Interviewer: The target is the HTH-type transcriptional repressor FabR: MPTNLPPRTPRRRLPAAERRELIEQAAIALFAERGYHGTAIDEIARQAGITPPVLYDHFTSKAALHARLLERTRDELLAMWRQNLGGGGTLEEQLVRAFTAWAAYVQANPYAPRMFFRESTGVEDIKQAHGAIAADANGALAAIIGGLTGSGASADDGGVPATALAMTTEIIRGGLTELAIWWTDHPEIPAEAIVAIAMNTLWLGFERTIGGERWSPPTP

The starting design is a 63-residue minibinder: PTFNEELLETLQQFKANLEKKYREGKASGSLSGKELRRIARAIRNFASFIRATKRKIARLKAQ

Backbone model:
Amino acid sequence: MPTNLPPRTPRRRLPAAERRELIEQAAIALFAERGYHGTAIDEIARQAGITPPVLYDHFTSKAALHARLLERTRDELLAMWRQNLGGGGTLEEQLVRAFTAWAAYVQANPYAPRMFFRESTGVEDIKQAHGAIAADANGALAAIIGGLTGSGASADDGGVPATALAMTTEIIRGGLTELAIWWTDHPEIPAEAIVAIAMNTLWLGFERTIGGERWSPPTP
Amino acid sequence: PTFNEELLETLQQFKANLEKKYREGKASGSLSGKELRRIARAIRNFASFIRATKRKIARLKAQ
Repeated sequence: MPTNLPPRTPRRRLPAAERRELIEQAAIALFAERGYHGTAIDEIARQAGITPPVLYDHFTSKAALHARLLERTRDELLAMWRQNLGGGGTLEEQLVRAFTAWAAYVQANPYAPRMFFRESTGVEDIKQAHGAIAADANGALAAIIGGLTGSGASADDGGVPATALAMTTEIIRGGLTELAIWWTDHPEIPAEAIVAIAMNTLWLGFERTIGGERWSPPTP
Repeated sequence: PTFNEELLETLQQFKANLEKKYREGKASGSLSGKELRRIARAIRNFASFIRATKRKIARLKAQ
């Protein structure tokens, strides 16, 4: 019987892009199961159904692969902010949606807080990549929040508004990061409670600051 | 697309949403003058962040 296979019409999907996705998914699964240091490149290649040389065509090192996963996480978080902020509703309603989506993200990715939100490997290249990615995330969050609230780098803010926005963004990101890490040790706490605490801690201060209030030390 | 290109698109969408809200709120009378001024400031702030993001994209392409 001649092997009259049908013509190969689907040449539009690049084997390289599909292979890269398989590598990334295998890396996420193995890093989540065994940690960064407990996972070897050969194991990732085997899980992805390829050889180590083929994996090295895509990623020069385990650290480079991990840095790509950090970038992937950064991009997912930006997409989440894009989908949940800037649309309809009051700023309060937008923040409830954004925190709800963030909590759902943490529940779906319980490994992400320790693995991606905070640097934990001690590897210098990963520390540098994490620092750069954190700066990207902080810059994006500052631009979104500054734009949405009508505050920001504008000269109309009176004083050092760019610095104040940057410091506020660090508190928000750092606080949510540590809350997410803590929450992975307390999974019985429902997402609604996490969102309520984020709203109580962050939104109430935000609302008053947007209205022009500023904290001052008590007058003796 | 790069992260900064995605951010640029996000900021542009947010600005467009606010411009729509401004036009509709002004036309319908559903927004106060104070609210309209706050939205106008937000639109200007997004314009500033959009320009800064475009400059960053241009710098990274030149590397």

Where do the two meet?

Designer: On the binder's first helix, Phe3, Leu7, Leu11 and Phe14 cover a largely nonpolar target patch that includes Leu78, Leu85, Ala140, Ala143 and Ile144, while binder Glu9 pairs with target Arg82. The second helix lies along the target's glycine-rich stretch from Gly146 to Gly150, where a helix gives way to a loop. Every structure and binding outcome here is a computational prediction, not a measurement.

Interviewer: Binder Leu18, on the first helix, has no consistent target contact. Is the Leu18Gln variant worse at binding than the start?

Designer: No, it is predicted to be far better, and it becomes the running best. Gln18 only grazes target Leu148, so the contacts do not explain the gain.

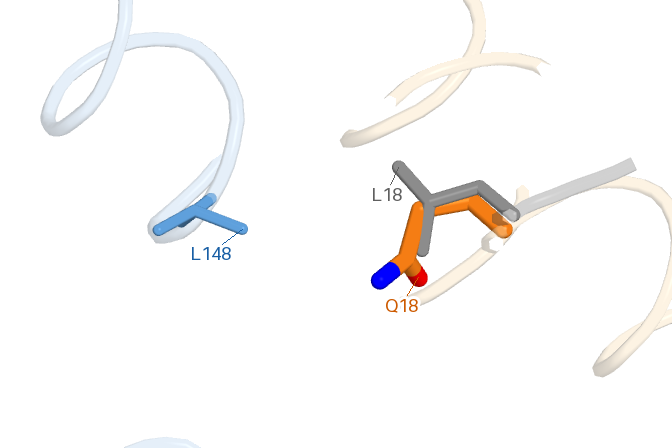
Leu18Gln beside target Leu148, with the old side chain in gray, the new one in orange and the target in blue. Here and below, any dashes link polar atoms that lie close in one sampled model; the text follows the consensus of the predictions, so the two can differ.

Interviewer: On the binder's second helix, Ala42 brushes target Gly147 and Leu148, while Arg44 has no lasting contact. Is Ala42Ile + Arg44Lys likely to gain or lose affinity?

Designer: It is predicted to lose affinity, so neither mutation stays. Ile42 lightly touches the target from Gly147 through Gly150. A larger side chain may fit poorly so near that backbone, though the two mutations cannot be separated here.

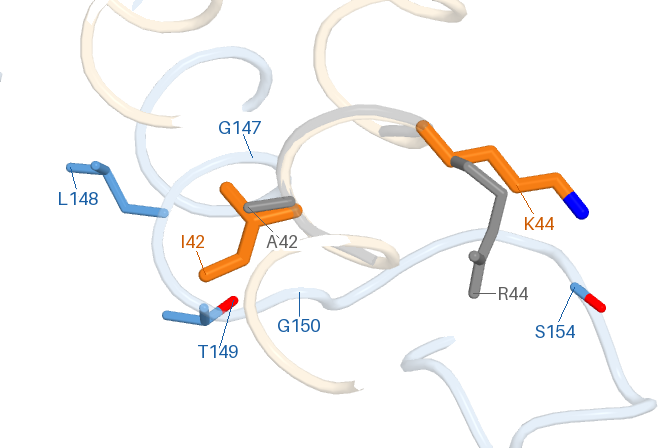
Ala42Ile + Arg44Lys, with target Gly147 through Gly150 and Ser154.

Interviewer: Binder Phe46, also on the second helix, rests against target Gly147 and Leu148. Is Phe46Tyr harmful or helpful to the complex?

Designer: Harmful, by prediction, and Phe46 stays. Tyr46 still lies on Gly147 but trades packing against Leu148 for a hydrogen bond to its backbone. Binder Arg41 gains contact with target Gly150, while binder Asn45 loses its bond to target Ser151. The hydroxyl may disturb a close nonpolar fit.

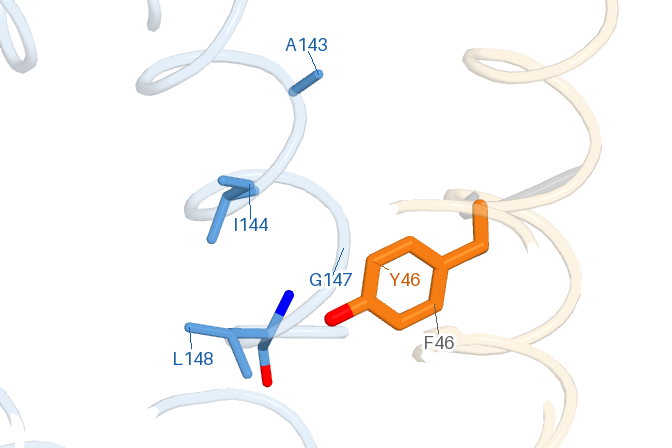
Phe46Tyr, with target Ala143, Ile144, Gly147 and Leu148.

Interviewer: Early in the binder's first helix, Phe3 nestles among target Arg74, Leu78, Asp136 and Ala140. Does Phe3Arg bind worse than the running best?

Designer: Yes, far worse in the prediction, and it is dropped. The binder cannot be placed reliably, so its new contacts are unknown. A flexible, charged side chain is probably a poor substitute for the ring's broad nonpolar face.

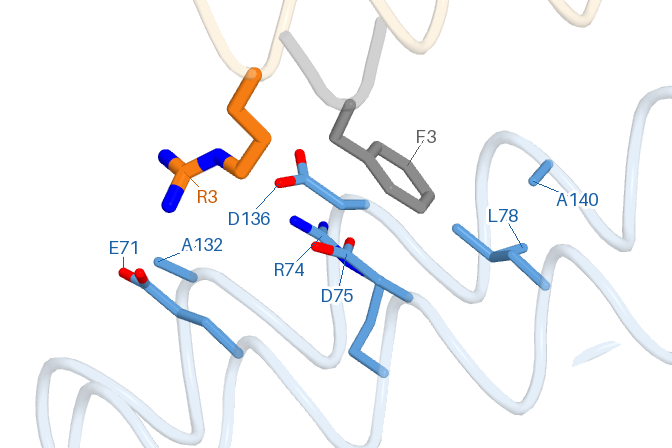
Phe3Arg, with target residues including Arg74, Leu78, Asp136 and Ala140.

Interviewer: Along that helix, binder Leu7 sits against target Leu78 and Ala140, and binder Leu11 against target Ala143. Should Leu7Met + Leu11Val gain or lose affinity?

Designer: A large loss is expected, and both leucines remain. No dependable bound arrangement emerges. Methionine is more flexible, and valine is shorter and less suited to helices, so either could loosen the nonpolar face.

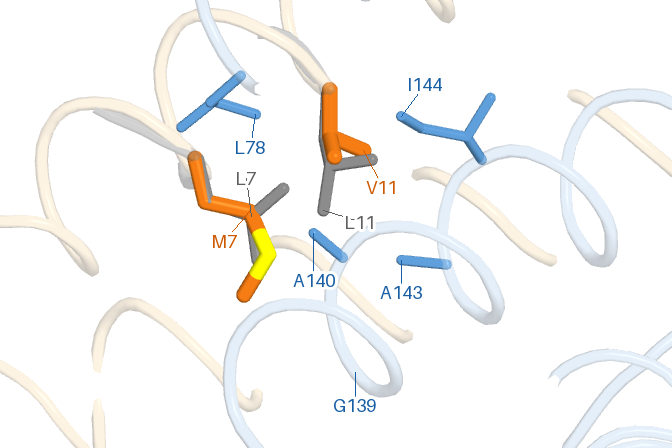
Leu7Met + Leu11Val, with target Leu78, Gly139, Ala140, Ala143 and Ile144.

Interviewer: On the binder's second helix, Phe49 covers target Ala143 and Gly146, and Lys56 forms a salt bridge with target Asp136. Does Phe49Thr + Lys56His harm or help?

Designer: It greatly harms the modelled complex and is set aside. Thr49 keeps only Ala143, His56 loses the salt bridge, and binder Asn45 loses its hydrogen bond to target Gly146. Either mutation could be responsible.

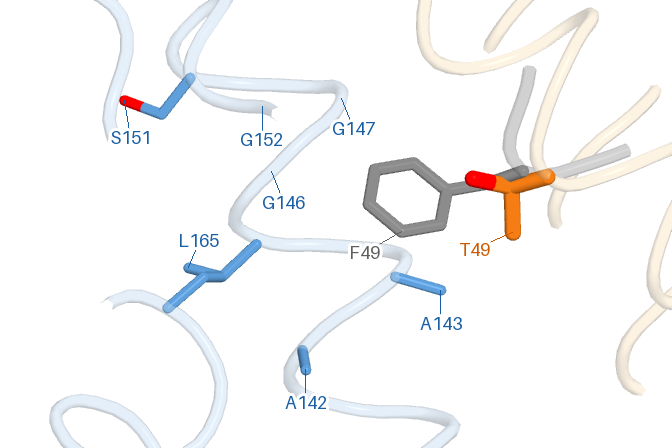
Phe49Thr, with target residues including Ala143, Gly146 and Gly147.

Interviewer: Binder Phe14, on the first helix, fits against target Arg82, Leu85, Gly86 and Ile144. Is Phe14His a weaker binder than the running best?

Designer: Yes, it is computed to be much weaker, so Phe14 stays. His14 retains Gly86 and Ile144 but loses Arg82 and Leu85, and binder Asn45 lets go of its bond to target Gly146. The smaller, more polar ring probably fills this site less well.

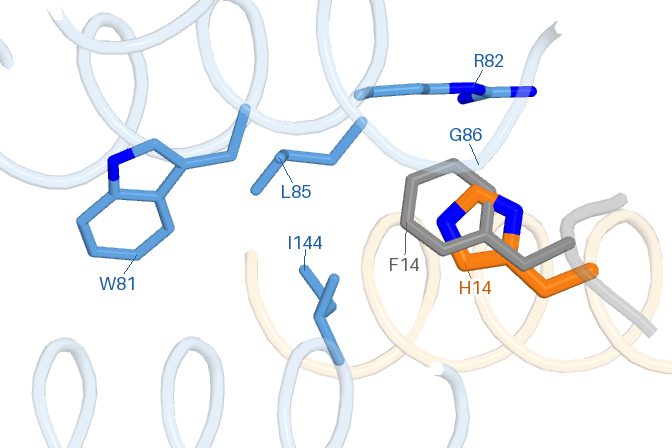
Phe14His, with target Trp81, Arg82, Leu85, Gly86 and Ile144.

Interviewer: Return to binder Phe3, between target Arg74, Leu78, Asp136 and Ala140. Which way is affinity likely to move with Phe3His?

Designer: Sharply down, the prediction says, and Phe3 is kept. His3 hydrogen-bonds to Arg74 and still meets Asp136, and binder Arg41 gains packing against target Gly150. But His3 loses Leu78 and Ala140, suggesting that a polar bond cannot replace that nonpolar contact.

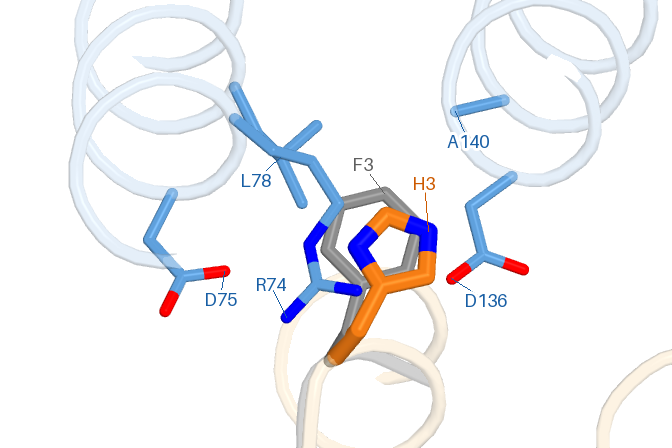
Phe3His, with target Arg74, Asp75, Leu78, Asp136 and Ala140.

Interviewer: Binder Phe49 lies over target Ala143 and Gly146. Is Phe49Val alone harmful or helpful?

Designer: Very harmful, as modelled, and it is not carried forward. Val49 reaches only Ala143, and binder Glu6 loses its salt bridge to target Arg82. Valine, like threonine, branches next to the backbone, which may suit this helical position poorly.

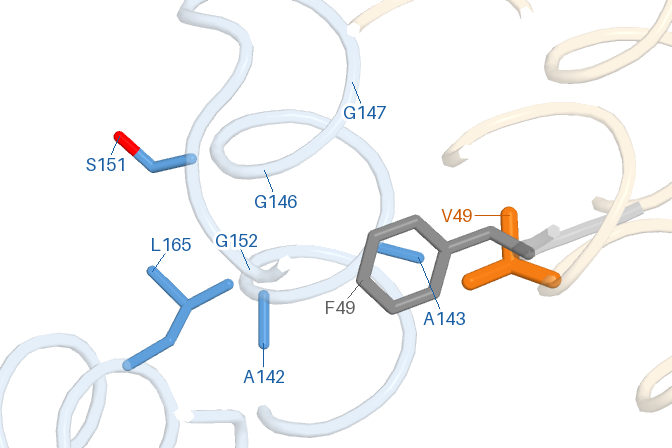
Phe49Val, with target residues including Ala143, Gly146 and Gly147.

Interviewer: Binder Thr10, on the first helix, leans on target Arg82. Is Thr10Gln worse at binding than the running best?

Designer: Yes, it is predicted to be far worse, and Thr10 remains. The binder's placement is too uncertain to read contacts from. Perhaps the longer glutamine lacks room beside Arg82.

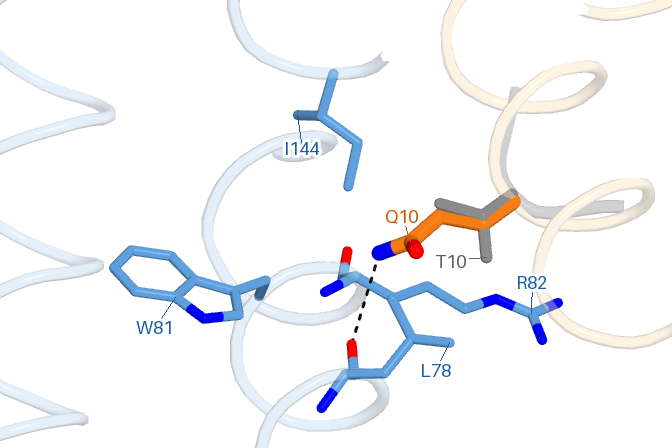
Thr10Gln, with target Leu78, Trp81, Arg82 and Ile144.

Interviewer: Binder Gln13, on the first helix, just reaches target Arg82, and binder Phe49 covers target Ala143 and Gly146. Is Gln13Glu + Phe49Ser likely to gain or lose affinity?

Designer: A large gain is predicted, and both mutations join Gln18 in the running best. Glu13 forms a salt bridge with Arg82, Ser49 only skims Ala143, and binder Arg41 gains packing and a backbone hydrogen bond at target Gly150. The charge pairing may help, and small, unbranched serine may let the second helix settle differently, but neither mutation can be credited alone.

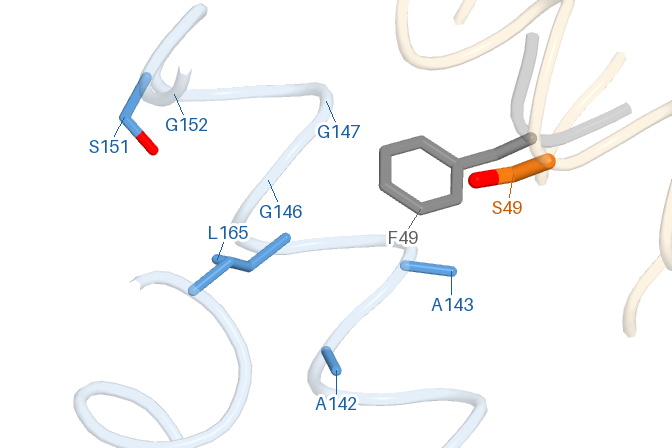
Phe49Ser, with target residues including Ala143, Gly146 and Gly147.

Interviewer: Binder Asn17, on the first helix, rests on target Gly86 and hydrogen-bonds to its backbone. Does Asn17Thr hurt or help?

Designer: Neither; it is computed to be roughly neutral, and Asn17 stays. Thr17 merely brushes Gly86 and Gly87 in the target's loop, so the hydrogen bond appears dispensable.

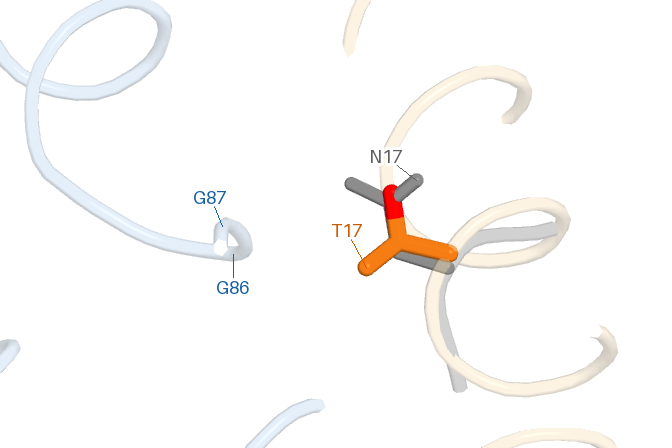
Asn17Thr, with target Gly86 and Gly87.

Interviewer: Binder Ala42 now lightly touches target Gly147 and Gly150. Does Ala42Gly bind worse than the running best?

Designer: No, its predicted binding is better, and it becomes the running best. Gly42 grazes those residues and target Gly146. Glycine usually costs a helix some stability, but removing the methyl group may let the two backbones sit closer.

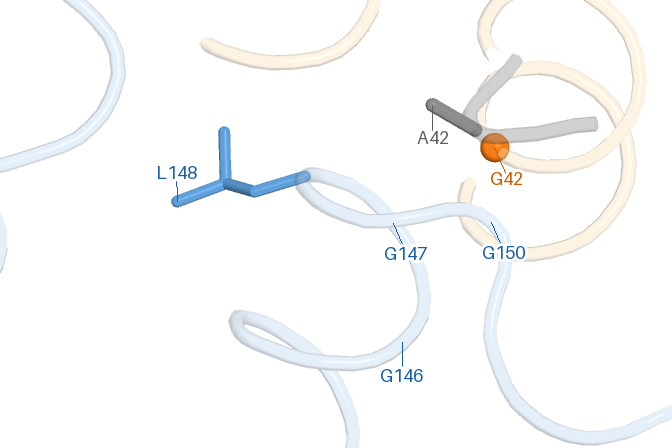
Ala42Gly, with target Gly146, Gly147, Leu148 and Gly150.

Interviewer: Binder Gln18 has glancing contact with target Gly147 and Leu148. Would Gln18Val gain or lose affinity?

Designer: Likely neither; predicted affinity holds, and Gln18 is retained. Val18 grazes Leu148, while binder Lys21 and Arg38 gain hydrogen bonds to the target backbone at Gly89 and Thr149, respectively. Position 18 apparently need not be polar.

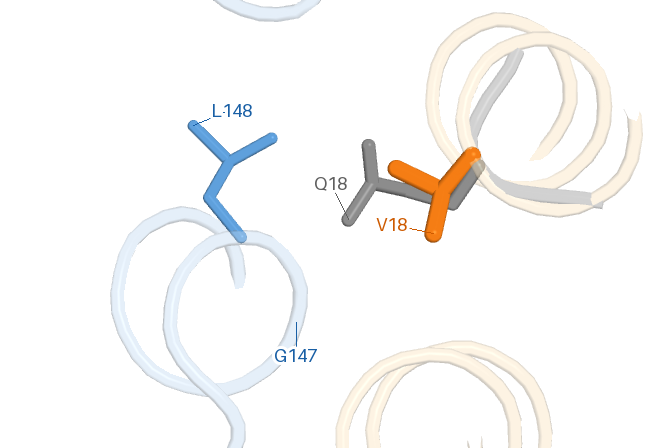
Gln18Val, with target Gly147 and Leu148.

Interviewer: On the binder's first helix, Glu6 pairs with target Arg82, and Phe14 contacts target Arg82, Leu85, Gly86 and Ile144. Is Glu6Gln + Phe14Tyr harmful or helpful?

Designer: Harmful in the prediction, so both are dropped. Gln6 loses the salt bridge and only brushes target Asp75 and Leu78. Tyr14 keeps the ring's contacts and adds hydrogen bonds to the target backbone at Trp81, Arg82 and Leu85, while binder Phe3 slips off target Ala140. The cost could come from the lost charge, from accommodating the hydroxyl, or both.

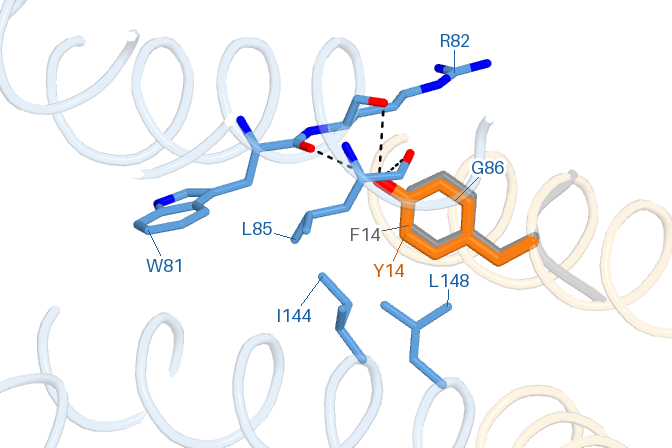
Phe14Tyr, with target residues including Trp81, Arg82, Leu85, Gly86 and Ile144.

Interviewer: Binder Glu13 has a salt bridge to target Arg82. Is Glu13Asp worse at binding than the running best?

Designer: No, they are predicted to be comparable, and Glu13 stays. Asp13 preserves the bridge, so either acid seems to reach. Binder Glu9 gains packing against Arg82, while binder Arg41 loses its hydrogen bond to target Gly150.

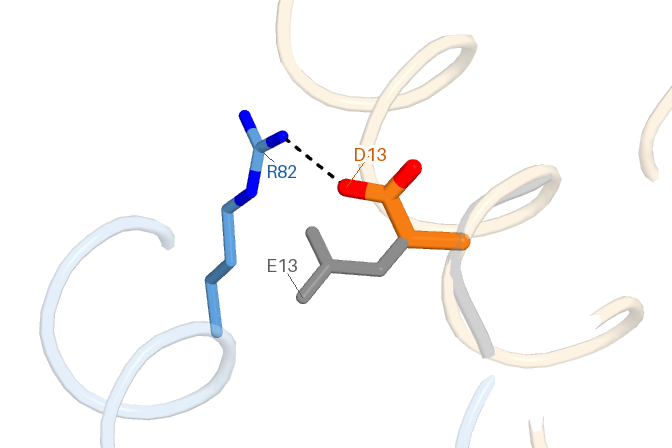
Glu13Asp, with target Arg82.

Interviewer: Binder Asn45, on the second helix, lies on target Gly146 and hydrogen-bonds to the backbone there and at Ser151. Should Asn45Val raise or lower affinity?

Designer: Affinity is expected to stay about level, and Asn45 remains. Val45 sits against target Gly146, Gly147 and Ala153, so nonpolar contact may make up for the lost bonds.

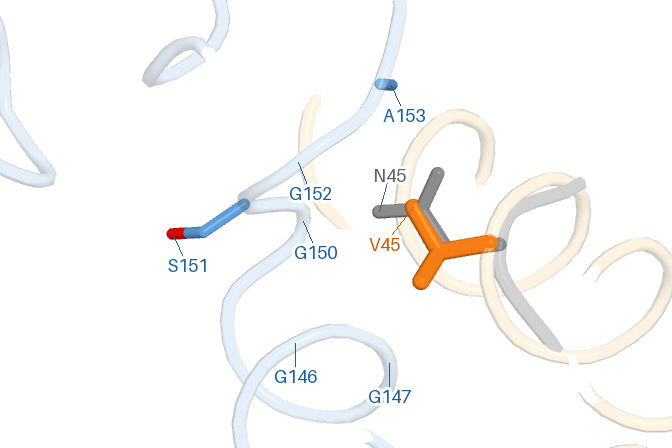
Asn45Val, with target residues including Gly146, Gly147, Ser151 and Ala153.

Interviewer: Binder Gly42 skims target Gly146, Gly147 and Gly150. Does Gly42Gln harm or help the complex?

Designer: It harms the modelled complex, and Gly42 stays. Gln42 presses against target Leu148 and hydrogen-bonds to its backbone. Binder Asn45 gains contact with target Gly150, but binder Arg38 loses its packing against target Thr149. As with isoleucine, added bulk may hinder a close approach.

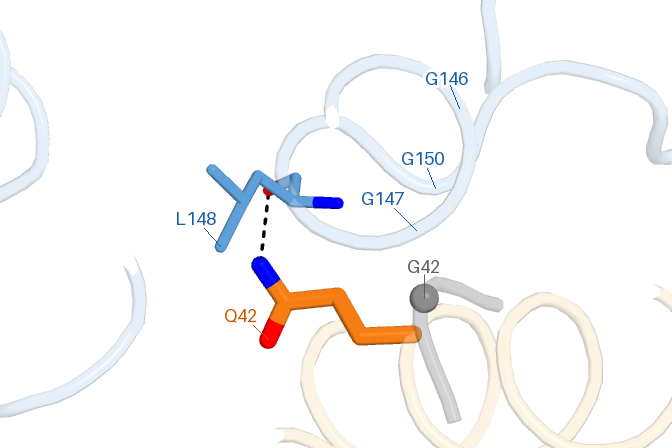
Gly42Gln, with target Gly146, Gly147, Leu148 and Gly150.

Interviewer: Which design comes out best overall?

Designer: The one carrying Gln13Glu + Leu18Gln + Ala42Gly + Phe49Ser, which is predicted to bind far better than the start. Its sequence is: PTFNEELLETLQEFKANQEKKYREGKASGSLSGKELRRIARGIRNFASSIRATKRKIARLKAQ

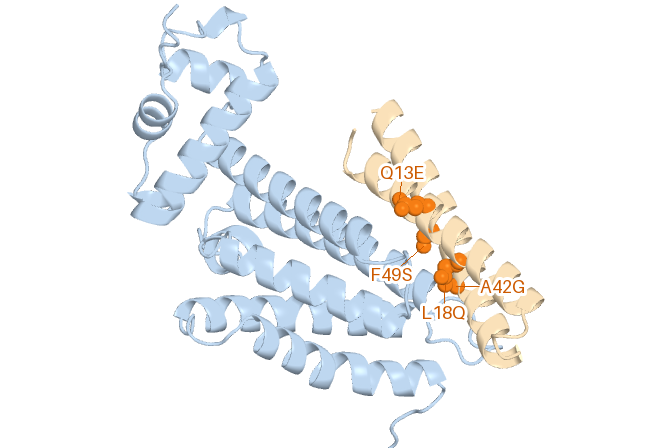
The whole final complex, with the target in pale blue, the binder in pale orange and the side chains that differ from the start as orange spheres.

Interviewer: What does this target want from a binder?

Designer: On the binder's first helix, the predictions favor a nonpolar face, with phenylalanine at 3 and 14 and, judging from a paired change, leucine at 7 and 11. Target Arg82 is met by the binder's compact Thr10 and acids at 6, 9 and 13, with either acid serving at 13.

On the second helix, they favor glycine at 42 and phenylalanine at 46 against the target's glycine-rich stretch. Serine suits 49, at least alongside an acid at 13. Binder Arg41 bonds to the target backbone at Gly150 and Asp157, and binder Lys56 pairs with target Asp136, though neither contribution is isolated. Binder positions 17 and 45 tolerate threonine and valine, respectively, and 18 accepts glutamine or valine.

The predictions argue against histidine or arginine at 3, histidine at 14, glutamine at 10, leucine at 18, bulk at 42, tyrosine at 46 and valine at 49. They also warn against judging by hydrogen bonds alone, since several variants add one and still lose predicted affinity.